Researcher: The target is a Halobacterial output domain-containing protein, possibly just one domain of it: MATLQAATTSTGAIVSDPQAVRELCESYCFGTLDWEVTDDGELTIWGFDDFEVYEARENGLPDYAGGIVTHEFLRELADHLEADEELDIQTAGFTKCRFPVLAKRYVVRDGEVLHTDLSSPEPIDE

The starting design is a 64-residue minibinder: QPPMELYNLALSRGMSPEEFNDMAMNYFEAYAKERGETPKNIKSPETRRMYKSLFGFVKEYVRQ

Computed backbone of the complex, before any changes:
Amino acid sequence: MATLQAATTSTGAIVSDPQAVRELCESYCFGTLDWEVTDDGELTIWGFDDFEVYEARENGLPDYAGGIVTHEFLRELADHLEADEELDIQTAGFTKCRFPVLAKRYVVRDGEVLHTDLSSPEPIDE
Amino acid sequence: QPPMELYNLALSRGMSPEEFNDMAMNYFEAYAKERGETPKNIKSPETRRMYKSLFGFVKEYVRQ
């Protein structure tokens, strides 16, 4: 069985209430990814893992058995971005033998969440 | 080592993903407490490594 290797990065996005967003992020777990909200309110997410979000239990530890809640997190986050801000989250992954098996992107802006990945081909004539 | 031993124990006992997740949480809380840390405030690199290893195995267990 091939082992997935992945990396996730994001652009930075200014949030409207930095402390509220820190509390939001603390109510979730991001696998082994890191996140930061600076004193100036800039949120970034990064690390060597897939982008999959789980709920945090009250002790701050991950509830992996509760299942993936990435879309719930992103919808909540979308309400906290400053006007005209955009958070662009990109993930790429390969097998141990370097076969590409994962590429996905979430863009959070204007109160909405956009998603695309390798499994969602679109017609070239649009 | 201890995260892998817990993973193998869970496999051998046929634990549900929820049961293993709970066991891992209990183990990590005790580990952090012995070091004067809490799960919400990990201070040392050793505790951070334990967190990443242990919950990496939980994630693998849930996905199988």

Where do they meet?

Modeller: Mostly along the target's loop from R57 to D63, and at the helical Y64 and A65 just beyond. The binder's second and third helices surround target L61, P62 and Y64, while its charged side chains pair with target R57, D49 and E52. Every structure and outcome here reflects a computed view of the interface rather than a laboratory measurement.

Researcher: What does the first round, K40N in the binder's loop, do?

Modeller: It comes out behind in the prediction, so the start remains the reference, our best design so far. Lysine hydrogen-bonds to the backbone of target E58 and rests against N59 and G60. Asparagine may be too short to reach, though the variant has no reliable pose to confirm that.

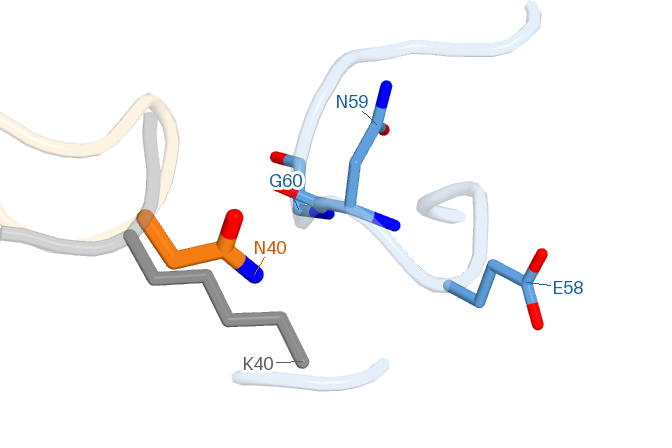
K40N laid onto the earlier pose beside target E58, N59 and G60, with the old side chain gray, the new orange and target residues blue. In every panel, a dashed line is a polar contact in that particular model; the text counts only contacts that most of the models share.

Researcher: And D22E in the second helix with F55Y in the third?

Modeller: The pair comes out behind. Binder D22 forms a salt bridge with target R57, and F55 covers L61, P62 and Y64. A longer acid or an added hydroxyl could disturb that fit, but the new placement is uncertain and neither substitution is isolated.

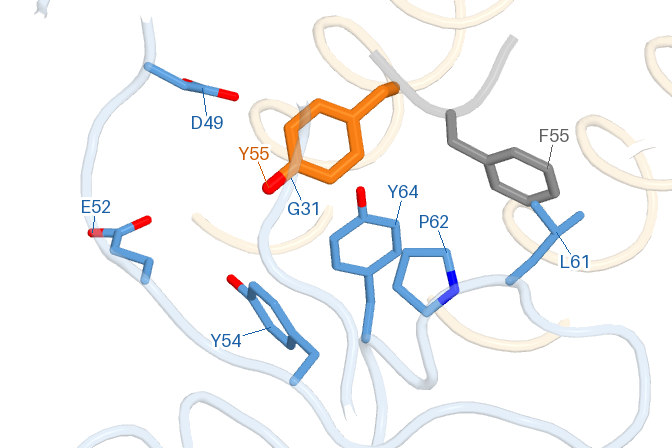
F55Y with target residues including L61, P62 and Y64.

Researcher: What about K40N together with Y51W in the third helix?

Modeller: This also falls behind in the prediction. Binder Y51 lies against target L61 and P62, and where tryptophan would settle is unclear. Since K40N loses on its own, the round says little about tryptophan.

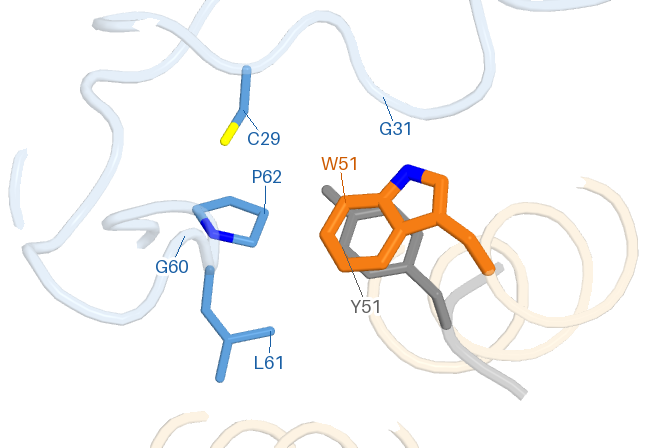
Y51W near target G60, L61 and P62.

Researcher: How does F55W fare alone?

Modeller: It comes out behind, with no dependable pose. The larger ring may not fit the space phenylalanine occupies among target L61, P62 and Y64.

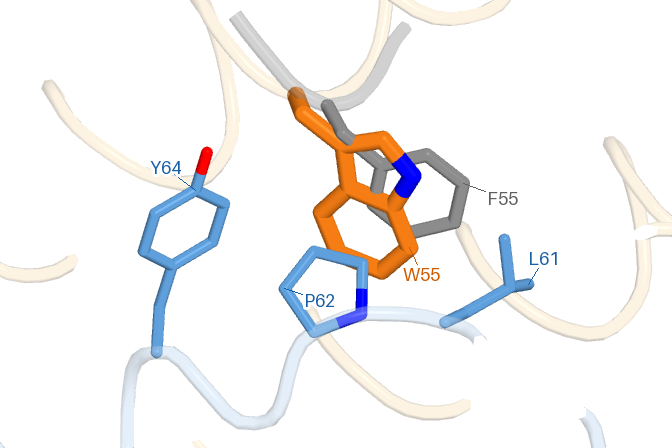
F55W beside target L61, P62 and Y64.

Researcher: And M25E, in the second helix?

Modeller: It comes out far ahead in the prediction and becomes the reference. Methionine simply lies against target R57, L61 and P62. Glutamate keeps the L61 contact, forms a salt bridge with R57 and hydrogen-bonds to N59, which suggests this spot suits a charged partner better than a greasy one. Binder E18 also gains contact with target A65, and binder N21 with R57 and A65.

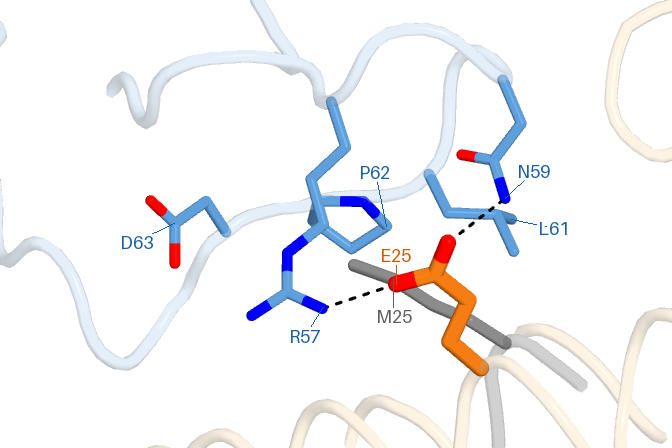
M25E with target R57, N59, L61 and P62.

Researcher: What does K59R, in the third helix, do to that design?

Modeller: The prediction puts it ahead, and it is carried forward with E25. In the reference, binder K59 pairs with target E52 and leans on Y54 and Y64. Arginine keeps both tyrosine contacts but pairs with D49. Its flat, charged end may be better shaped to reach an acid while lying among aromatic rings.

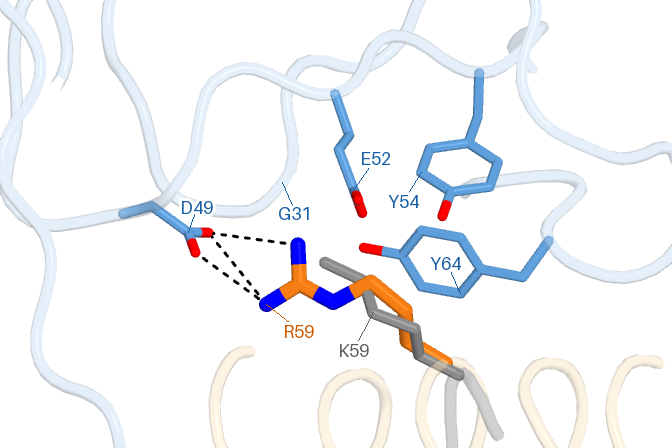
K59R among target D49, E52, Y54 and Y64.

Researcher: And R59V?

Modeller: Valine comes out far behind, and the binder cannot be placed with confidence. Short and uncharged, it cannot reproduce the salt bridge to target D49 and probably struggles to reach the tyrosines.

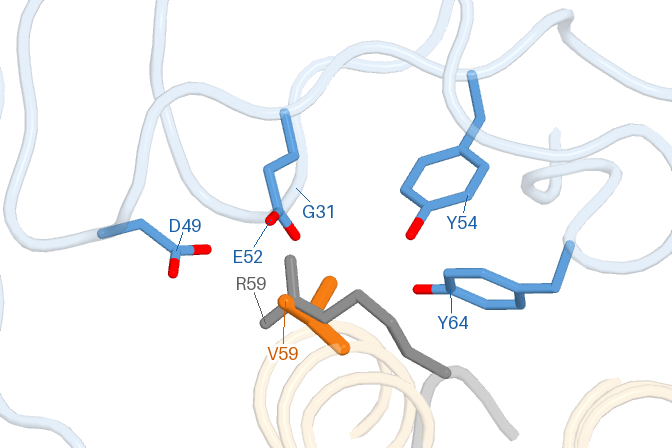
R59V near target D49, E52, Y54 and Y64.

Researcher: What happens with E29R in the second helix, plus K40Y?

Modeller: Together they land far behind in the prediction. Binder E29 hydrogen-bonds to target N59, whereas arginine only grazes N59 and L61. Binder Y40 keeps lysine's contacts and adds a hydrogen bond to the backbone of target N59. The lost bond at position 29 may matter, but the two effects cannot be separated.

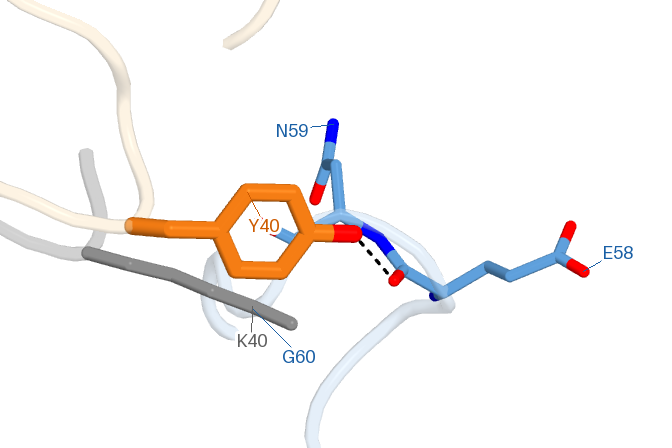
K40Y beside target E58, N59 and G60.

Researcher: How about F55M?

Modeller: It comes out far behind. Methionine still meets target P62 and Y64 but loses L61. Elsewhere, binder E25 gains packing against target N59, while binder E18 loses A65. A flexible chain seems a poor replacement for the broad phenyl ring.

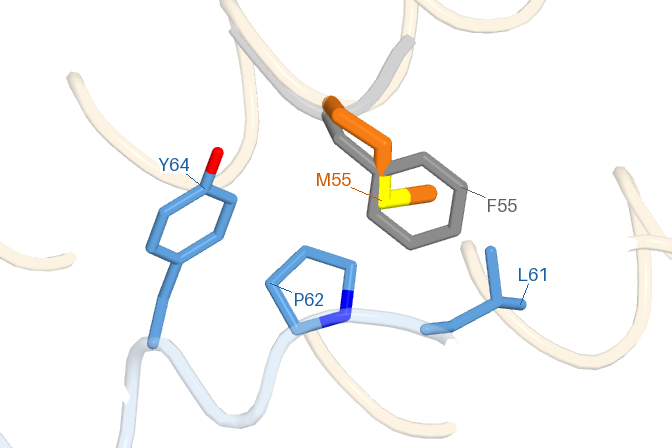
F55M with target L61, P62 and Y64.

Researcher: And R59L?

Modeller: Leucine ends up far behind in the prediction, without a trustworthy pose. It is larger than valine but equally unable to pair with target D49, so hydrophobic bulk alone appears insufficient here.

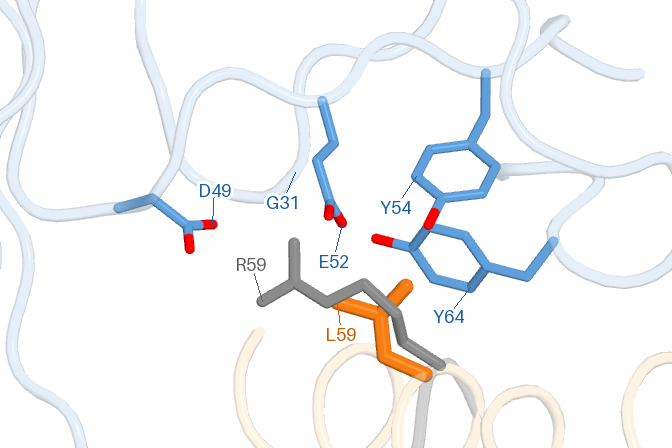
R59L laid onto the earlier pose near target D49, E52, Y54 and Y64.

Researcher: What about K52N, in the third helix?

Modeller: It comes out about level, and the reference keeps K52. Lysine rests on target T32, which asparagine hardly reaches, so that contact probably contributes little.

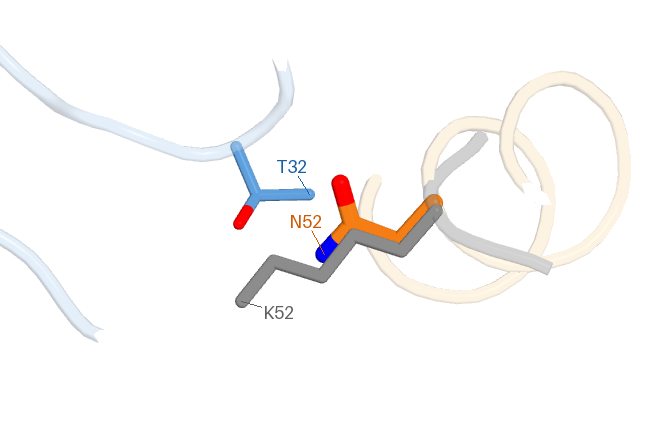
K52N beside target T32.

Researcher: And N21T, in the second helix?

Modeller: The prediction places it far behind. Binder N21 hydrogen-bonds to the backbone of target P62, Y64 and A65, and packs against R57 and A65. The variant's pose is unresolved, but threonine's shorter, branched side chain is unlikely to reproduce the amide's network.

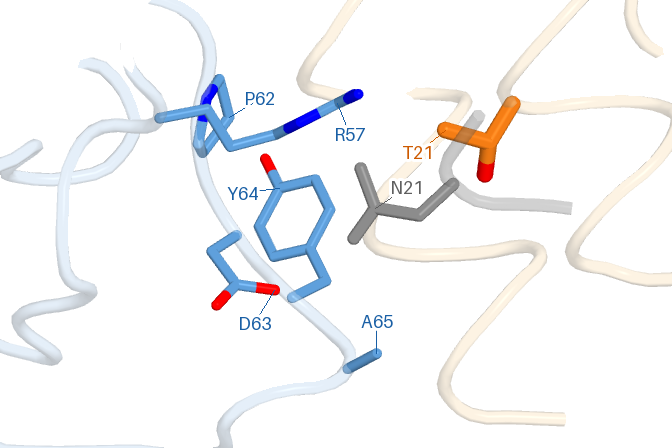
N21T with target R57, P62, Y64 and A65.

Researcher: How does F55L compare with the reference?

Modeller: It comes out far behind and has no convincing placement. Leucine is hydrophobic too, but may lack the flat surface to span target L61, P62 and Y64.

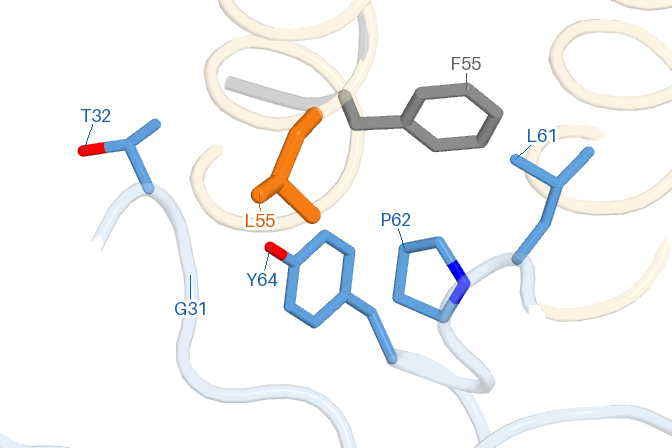
F55L laid onto the earlier pose near target L61, P62 and Y64.

Researcher: And N21D?

Modeller: Far behind in the prediction as well, with the pose uncertain. Aspartate has nearly asparagine's shape but cannot donate hydrogen bonds to backbone carbonyls. Taken with threonine, this suggests the position needs both the amide's reach and its donor group.

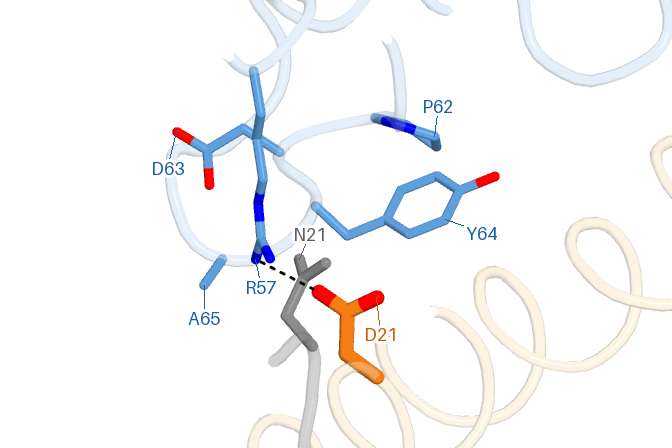
N21D beside target R57, P62, Y64 and A65.

Researcher: What do E29L and Y51K do together?

Modeller: They come out ahead, and both enter the reference. Binder position 29 trades its hydrogen bond to target N59 for packing against L61. Binder K51 keeps tyrosine's contact with L61 but not P62, and binder K40 loses touch with target G60. Better hydrophobic cover of L61 might outweigh those losses, though neither substitution can be credited alone.

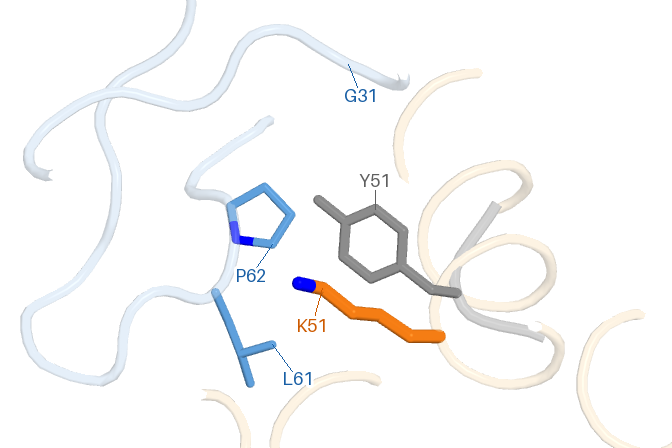
Y51K with target G31, L61 and P62.

Researcher: And E25T with K51Y?

Modeller: That pair falls far behind in the prediction. Threonine keeps contact with target L61 but loses the R57 salt bridge and N59 hydrogen bond, and binder N21 no longer meets R57. Tyrosine regains target P62. Given the M25E round, losing glutamate is the likelier cause, although it is not isolated here.

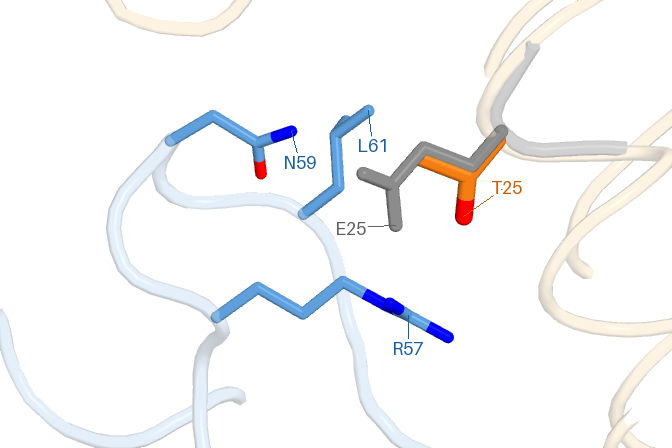
E25T beside target R57, N59 and L61.

Researcher: What about R63L, near the end of the third helix?

Modeller: It comes out far behind, with no reliable pose. Binder R63 forms a salt bridge with target E52 that leucine cannot make, so this pairing probably matters despite lying near the chain's end.

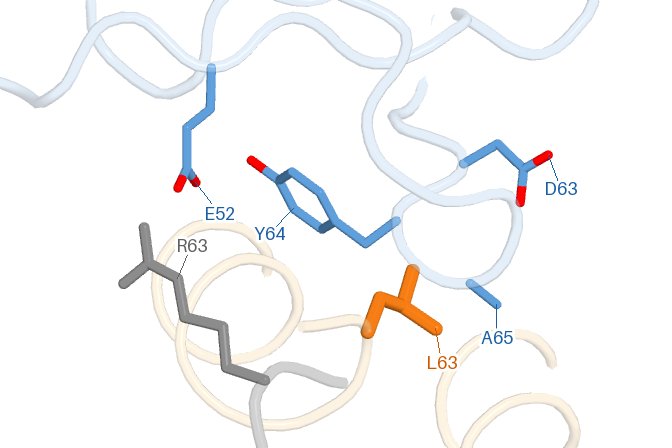
R63L laid onto the earlier pose near target E52, D63, Y64 and A65.

Researcher: Which design is best overall?

Modeller: The one carrying M25E, E29L, Y51K and K59R, which has a confidently modelled interface and comes out far ahead of the start in the prediction: QPPMELYNLALSRGMSPEEFNDMAENYFLAYAKERGETPKNIKSPETRRMKKSLFGFVREYVRQ

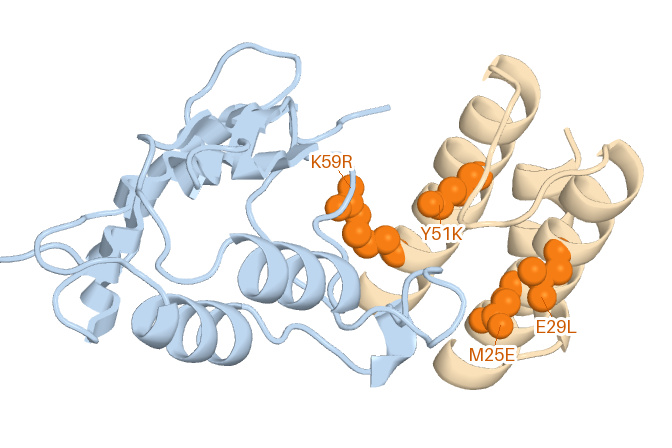
The final complex, with the target pale blue, the binder pale orange and side chains that differ from the start as orange spheres.

Researcher: So what does this target want from a binder?

Modeller: The predictions favor a hydrophobic center with well-matched polar groups around it. On the binder's second helix, that means asparagine at 21 for the backbone of target P62, Y64 and A65, and glutamate at 25 for target R57 and N59. On the third, it means phenylalanine at 55 against target L61 and P62, and arginines at 59 and 63 for target D49 and E52.

Binder L29 and K51, both against target L61, are favored as a pair. Lysine at 40 is preferred to asparagine, while position 52 accepts either. The predictions argue against threonine or aspartate at 21, against tryptophan, methionine or leucine at 55, and against replacing the positive charge at 59 or 63 with an aliphatic side chain.